The surface we are looking at is a stretch of helices and loops on a bacterial PIN domain-containing protein. Leucine, isoleucine, valine and proline side chains make much of it oily, and beside them lies a polar patch with an aspartate, an asparagine and an arginine. Our binder, a nanobody, covers both parts.

Here is the target: MKPQVYVETSIPSFYYEVRSTPDMVARREWTREWWSNASKNYRLVTSLAVLDELNRGSFPRKTEAVEMLSGLLFVPIEPTIAEIVEVYIQQHLMPKDPVGDALHLALASYHKCDFLLTWNCRHLANANKFGHIRRVNVMLGLYVPTLVTPLELIGAPDDEG

And here is the starting design: QVQLQESGGGLVQPGGSLRLSCAASGFSFSLYFMSWVRQAPEKGLEWVSTISFSGSLTYYKDSVKGRFTVSRDNAKNTLYLQMNSLKPEDAAQYYCARVEDVELPVSVSGLDLRGQGTQVTVSS

Backbone model:
């Protein structure tokens, strides 16, 4: 059974990144490299929260970023998700924006995604926060996704020699 | 306690305009897609429009598309419906609702209605 990956807003954004500073180019190329085999290796999911977030933005190639997600499985945003988000904010786990990082973590946790894939290393793929994320999710009875960037997920799972 | 209070209805001639408001309290308004539904006398509830968390995604019943505009102001916990080019068939009691199941953003089956509604009457 393929691992399930929640594709957060920064992924389609960086896939179509047009800025040319070295860190932007690197993230774009790593995103594209990961994406090239993603459907073979993973079950890709996203949500209407990601579409809403993308549509708020004004950036080049936004239409392509939105369209890139059209073939993915969309996980539902059930009422329980709102309660989880409120706890994440109350516990100072995530920034106060209820429809941003907290919502993505809640969705990936509630829907038992093996990975939350993101470039947001300040608030999501931040190893200094993993213990706190685990403690809150365990307290809530939620799954604990592995929060990673595309770069961390390019390598093969096993070494073969 | 969840509260939704609709306002802004009234009597208007065909071709006229009205702006409906829905004041929300008792819940985290920005965490919900919101919908407008309507009910004409002796008819069931009819879905009219839905709007996403930020307002960036909007959905309309085909018969109102191009005439109605849904919007929201999350800082004021308020949902709006601008209705232009009103027709007699738009006359109804209008309700706002929280979307409980976002997989069904264009139907009445996933909606949580709490208010008394506001009456829109269209007559010559």
């Amino acid at each position: 059974m393929k691992p399930q990956v929640y594709v957060e807003t920064s992924i389609p954004s960086f896939y179509y990144e047009v800025r040319s500073t070295p860190d932007m180019v690197a993230r774009r190329e790593w995103t594209r490299e990961w994406w090239s085999n993603a459907s073979k290796n993973y079950r890709l999911v996203t949500s209407l929260a990601v579409l809403d977030e993308l549509n708020r933005g004004s950036f080049p190639r936004k239409t392509e970023a939105v369209e890139m997600l059209s073939g993915l499985l969309f996980v539902p945003i059930e009422p329980t998700i709102a309660e989880i988000v409120e706890v994440y904010i109350q516990q100072h786990l995530m920034p106060k924006d209820p429809v941003g990082d907290a919502l993505h973590l809640a969705l990936a946790s509630y829907h038992k995604c093996d990975f939350l894939l993101t470039w947001n290393c300040r608030h999501l793929a931040n190893a200094n926060k993993f213990g706190h994320i685990r403690r809150v999710n365990v307290m809530l009875g939620l799954y604990v996704p592995t929060l990673v960037t595309p770069l961390e997920l390019i390598g093969a799972p096993d070494d073969e020699g | 306690q969840v509260q939704l209070q609709e306002s802004g209805g009234g009597l208007v001639q065909p071709g006229g305009s009205l702006r409906l408001s829905c004041a929300a309290s008792g819940f985290s308004f920005s965490l919900y897609f919101m919908s407008w539904v309507r009910q004409a006398p002796e008819k069931g509830l009819e879905w009219v429009s839905t709007i996403s968390f930020s307002g960036s995604l909007t959905y309309y019943k085909d018969s109102v598309k191009g005439r109605f505009t849904v919007s929201r102001d999350n800082a004021k916990n308020t949902l709006y419906l601008q209705m232009n080019s009103l027709k007699p068939e738009d006359a109804a009691q209008y309700y706002c609702a929280r979307v409980e199941d976002v997989e069904l953003p264009v139907s009445v089956s996933g909606l949580d209605l709490r208010g008394q509604g506001t009456q829109v009457t269209v007559s010559s």

Residues are numbered sequentially along each chain, without an antibody numbering scheme. The binder's CDR1 loop lies near target Val85 and Pro98, CDR2 meets the helix carrying target Asp52, and CDR3 runs past target Pro76, Ile77 and Pro79. Each mutant makes one swap in the best design so far and is compared with it. Every structure and outcome here reflects how a predictive model sees the interface, and none comes from a laboratory measurement.

We begin in CDR2 with Ser52Phe, which scores far below the starting design. The binder's serine sits against target Asp52 and hydrogen-bonds to it. With phenylalanine, the model cannot place the binder reliably. The likely reason is that a large ring with no hydroxyl both removes the bond and crowds a charged group.

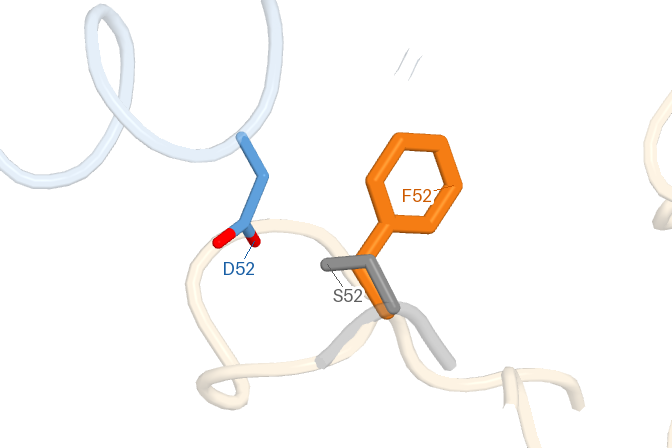
Ser52Phe beside target Asp52, with the old side chain in gray, the new one in orange and the target's residues in blue. Dashes in these pictures mark polar contacts in a single prediction; a bond that most other predictions lack is treated as absent in the text.

Glu100Trp, in CDR3, is predicted to be tolerated, with no real gain or loss. Glutamate rests against target Pro79, and tryptophan does the same. Trading a charge for a large aromatic surface seems to buy nothing here, so we keep the starting design.

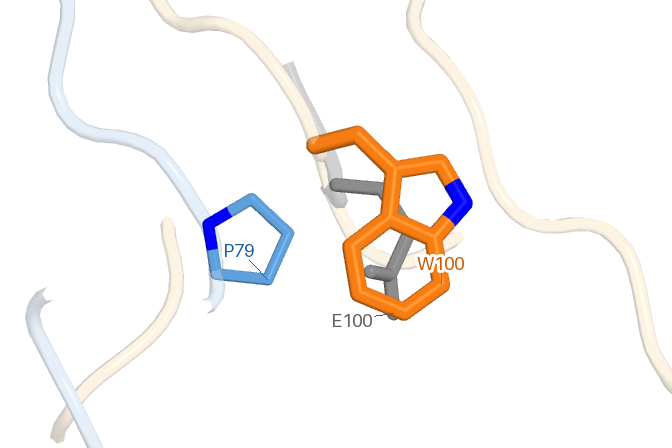
Glu100Trp next to target Pro79.

In CDR1, Leu31Phe outperforms the starting design in silico. Leucine touches target Ala82, Val85 and Pro98, while phenylalanine keeps these and also reaches Val99 and Leu103. Its ring plausibly fills this nonpolar patch more fully.

Other contacts shift too. Binder Val102 gains a backbone-to-backbone hydrogen bond with target Ile77, and binder Leu104 meets target Leu48. Meanwhile, binder Ser28 loses its hydrogen bond to target Glu86, and binder Glu100 and Glu103 ease away from target Pro79 and Pro76. We carry Phe31 forward.

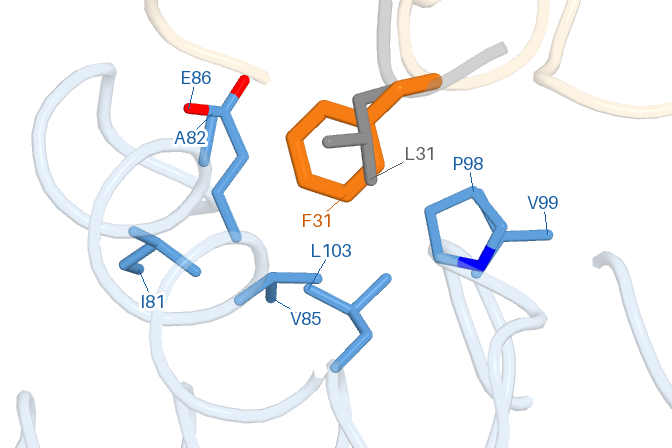
Leu31Phe among target Ala82, Val85, Pro98, Val99 and Leu103.

Next door, Ser30Val has lower predicted affinity than the best design so far. Serine only grazes target Val99, whereas valine settles against target Pro98. But the new backbone bond to target Ile77 disappears, and binder Ser52 and Phe53 lose packing against target Asp52 and Leu103, respectively. A local contact apparently comes at the expense of the wider fit.

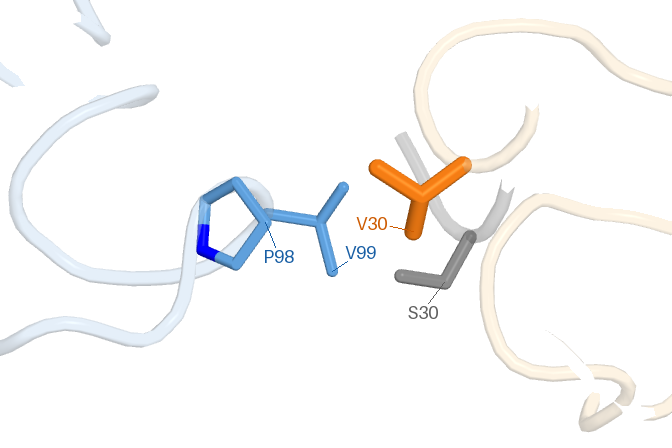
Ser30Val near target Pro98 and Val99.

Back in CDR2, the Leu57Val mutant is predicted to bind far worse. Leucine lies across target Leu51, Asp52 and Asn55 on the face of a helix. The mutant yields no trustworthy complex, but we can infer that valine, shorter and branched closer to the backbone, cannot cover the same surface.

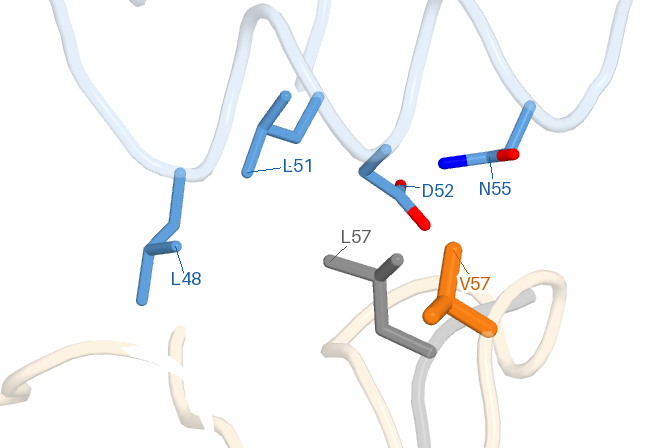
Leu57Val facing target Leu48, Leu51, Asp52 and Asn55.

Ser54Lys is predicted to be severely damaging. The binder's serine hydrogen-bonds to target Asp52 through both backbone and side chain, and leans on target Arg56. With lysine, the binding arrangement becomes uncertain. You might expect a positive charge to suit the aspartate, but a long lysine probably cannot reproduce those close bonds, and the arginine may repel it.

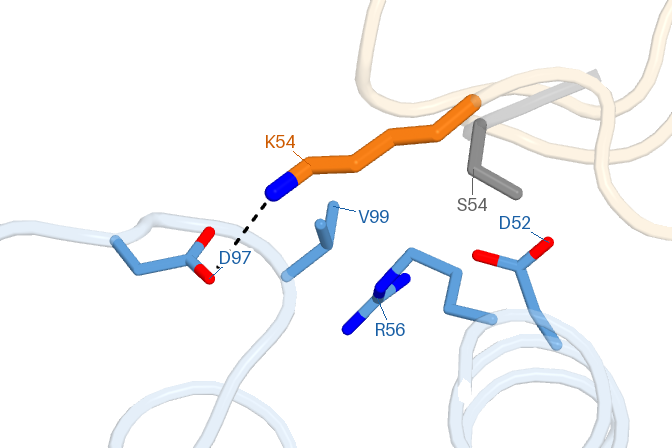
Ser54Lys with target Asp52, Arg56, Asp97 and Val99.

With Gly55Lys, predicted affinity is much lower. Glycine hardly touches target Asp52, and the mutant has no dependable pose, so contacts do not explain the drop. Glycine can adopt backbone angles that other residues find costly, and this CDR2 turn may need that freedom.

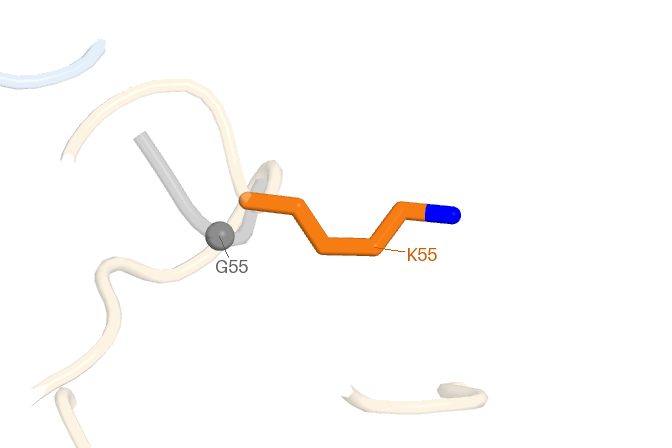
Gly55Lys on the binder, with no target residue close enough to be drawn.

Ser52Ile underperforms by a wide margin in silico. The hydroxyl that bonds to target Asp52 is gone, and the model finds no convincing way to seat the binder. Isoleucine and phenylalanine differ in shape but fare alike, which suggests that this position needs something small and polar.

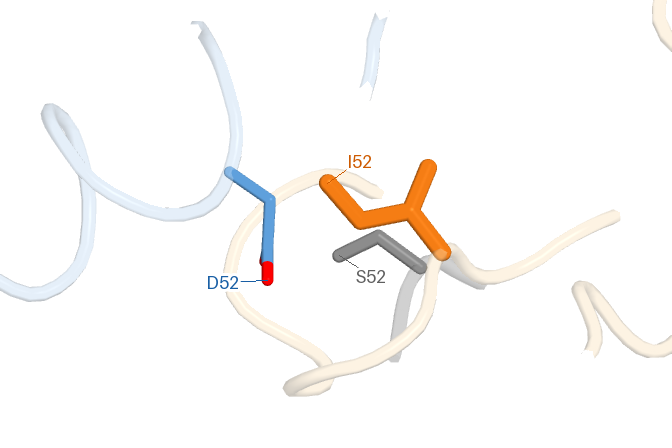
Ser52Ile beside target Asp52.

Phe53Trp scores far below the best design so far. The binder's phenylalanine nestles among target Ala49, Asp52, Ile77, Val99 and Leu103, a mostly hydrophobic pocket where separate stretches of the chain meet. Tryptophan leaves the complex unresolved, perhaps because its double ring is too large for that space.

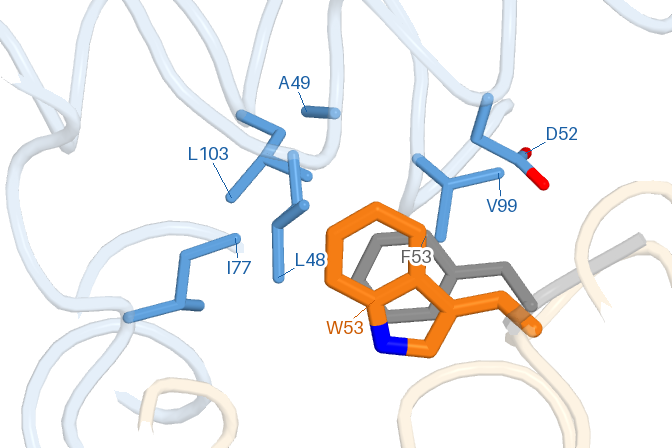
Phe53Trp among target Ala49, Asp52, Ile77, Val99 and Leu103.

The Leu57Met mutant is predicted to bind worse. Methionine touches target Leu51, Asp52 and Asn55, just as leucine does, and binder Phe31 picks up target Ile81. However, the backbone bond to target Ile77 goes, as does the packing of binder Ser52 on target Asp52 and of binder Leu104 on target Leu48. Methionine seems to have the reach without the shape that seats the rest of the binder.

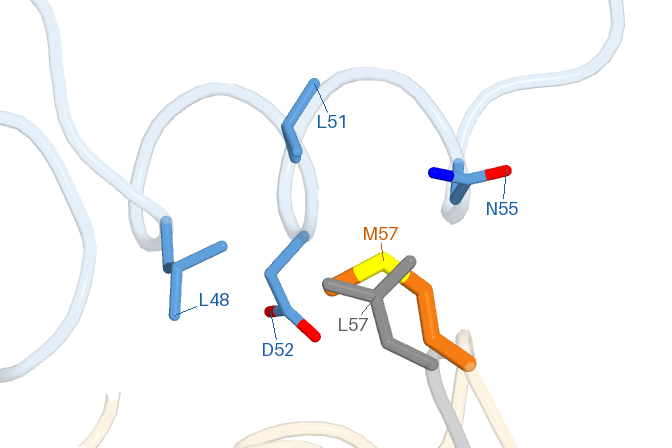
Leu57Met facing target Leu48, Leu51, Asp52 and Asn55.

In CDR3, Glu100Ala is predicted to be strongly advantageous. In this background glutamate only brushes target Ile77, Glu78 and Pro79, and alanine does no more. The gains belong to its neighbours: binder Asp101 now meets target Pro79, binder Glu103 returns to target Pro76, and binder Leu104 reaches target Phe74.

A small side chain probably lets CDR3 lie closer to the target. Removing a negative charge near target Glu78 may help too, although neutral tryptophan brings no gain in the starting design. Ala100 joins Phe31 in the best design so far.

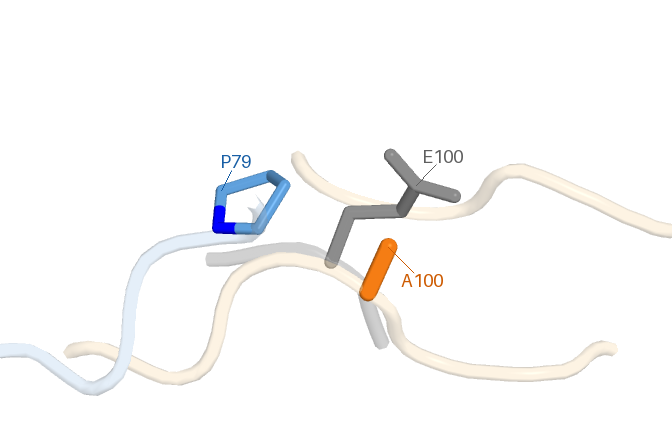
Glu100Ala next to target Pro79.

For Leu57His, predicted affinity is far lower. Leucine's packing along target Leu51, Asp52 and Asn55 gives way to a complex the model cannot define. Histidine's flat, polar ring is presumably a poor substitute, and together with valine and methionine it points to a preference for leucine's particular shape.

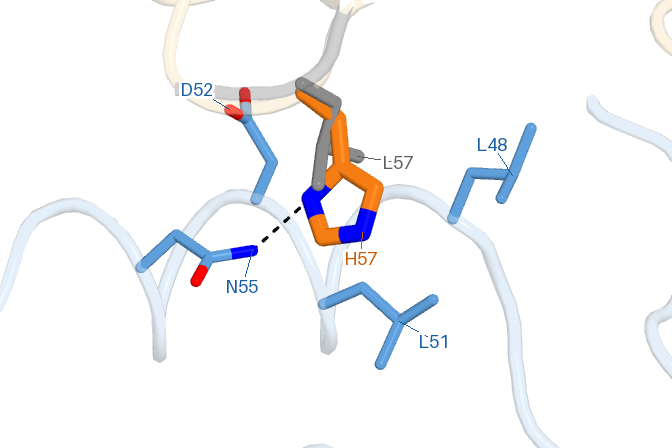
Leu57His facing target Leu48, Leu51, Asp52 and Asn55.

Phe53Met underperforms the best design so far in silico. Methionine keeps the contacts with target Ala49, Val99 and Leu103 but gives up Asp52 and Ile77. Binder Phe31 gains packing on target Val85 and Leu103, and binder Ser56 adds a backbone hydrogen bond to target Asn55, yet these do not compensate. Methionine may underfill the pocket that tryptophan seems to overfill.

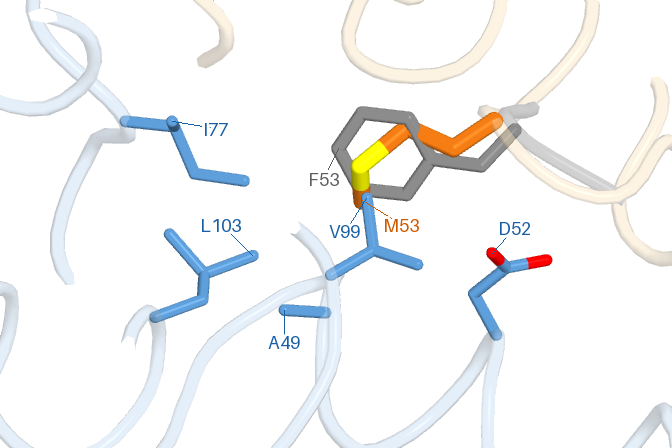
Phe53Met among target Ala49, Asp52, Ile77, Val99 and Leu103.

Ala100Tyr is predicted to be highly damaging. Tyrosine presses on target Pro79, which alanine only skims, and binder Phe31 and Val102 gain target Leu103 and Leu48, respectively. But the contacts that binder Asp101, Glu103 and Leu104 acquired with alanine all vanish. That reversal supports the idea that bulk here props CDR3 away from the target.

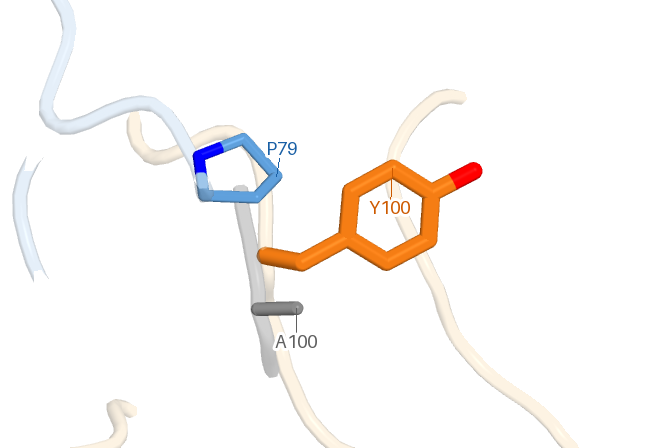
Ala100Tyr next to target Pro79.

Farther along CDR3, Ser109Asp scores level with the best design so far. Neither serine nor aspartate makes lasting contact with the target, which probably explains why the added charge is tolerated. We stay with serine.

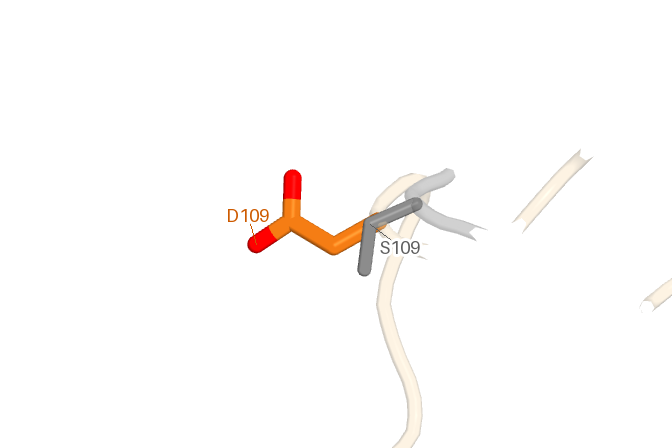
Ser109Asp on the binder, with no target residue near enough to be drawn.

In CDR1, the Phe33Met mutant is predicted to bind much worse. Both side chains touch target Leu48, and binder Val102 gains a contact with it too, so the contacts alone do not account for the loss. One possibility is that the rigid ring braces the neighbouring binder loops in a way that flexible methionine cannot.

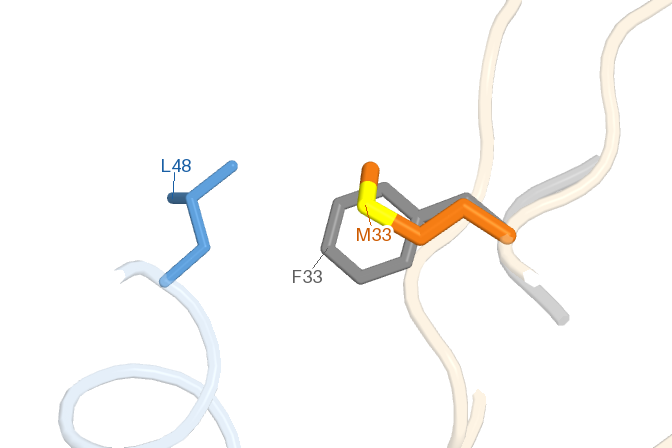
Phe33Met against target Leu48.

Leu104Lys, in CDR3, scores far below the best design so far. The binder's leucine covers target Leu48 and Phe74, both hydrophobic, and with lysine no reliable pose emerges. Burying a charge there would likely mean stripping away its water with no polar partner to take over.

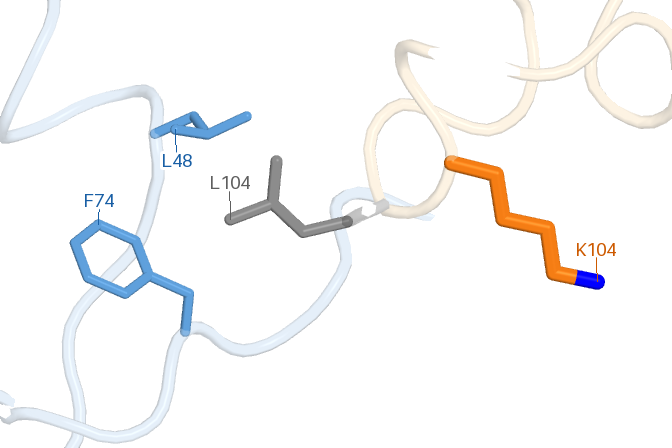
Leu104Lys laid onto the earlier design's pose, with target Leu48 and Phe74.

With Asp101Leu, predicted affinity is higher. Aspartate and leucine both lie against target Glu78 and Pro79, so the difference is plausibly one of chemistry: leucine removes a negative charge beside the glutamate and offers the proline a nonpolar partner. Binder Val102 also gains target Leu48, while binder Glu103 lets go of target Pro76. We keep Leu101.

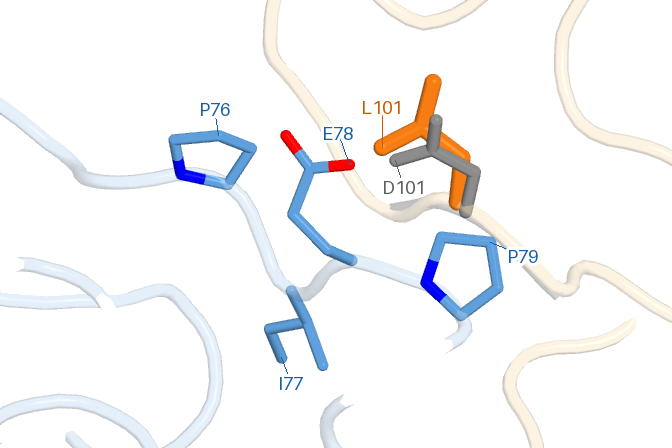
Asp101Leu alongside target Pro76, Ile77, Glu78 and Pro79.

The best design of the series is therefore Leu31Phe + Glu100Ala + Asp101Leu. It scores far above the starting design, and its interface is predicted with confidence.

Here is its sequence: QVQLQESGGGLVQPGGSLRLSCAASGFSFSFYFMSWVRQAPEKGLEWVSTISFSGSLTYYKDSVKGRFTVSRDNAKNTLYLQMNSLKPEDAAQYYCARVALVELPVSVSGLDLRGQGTQVTVSS

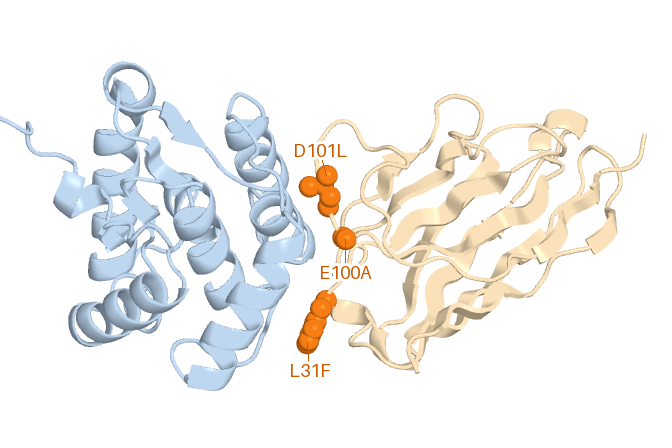
The whole final complex, with the target in pale blue, the binder in pale orange and the side chains that differ from the start as orange spheres.

So what does this target want from a binder? Around target Asp52, the predictions favor a compact CDR2 turn with small hydrogen-bond donors. Binder Ser52, Ser54 and Ser56 supply the bonds, although Ser56 is never varied, and Gly55 probably allows the bend. Flanking that polar patch, they favor closely fitted hydrophobic side chains: binder Phe53 in the pocket by target Ile77 and Val99, and binder Leu57 along the helix.

In CDR1, they favor aromatic rings, with Phe33 against target Leu48 and Phe31 against target Pro98, its remaining steady partner in the final complex. In CDR3, they favor a small residue at 100 followed by nonpolar ones: Leu101 over target Glu78 and Pro79, Val102 pairing its backbone with target Ile77, and Leu104 on target Leu48 and Phe74.

The predictions argue against bulk at binder positions 52 and 100, valine at 30, an acid at 100 or 101, and lysine at 54, 55 or 104. They also caution against treating hydrophobic residues as interchangeable, since methionine at 33, 53 or 57 keeps many of the same contacts and is still predicted to bind worse.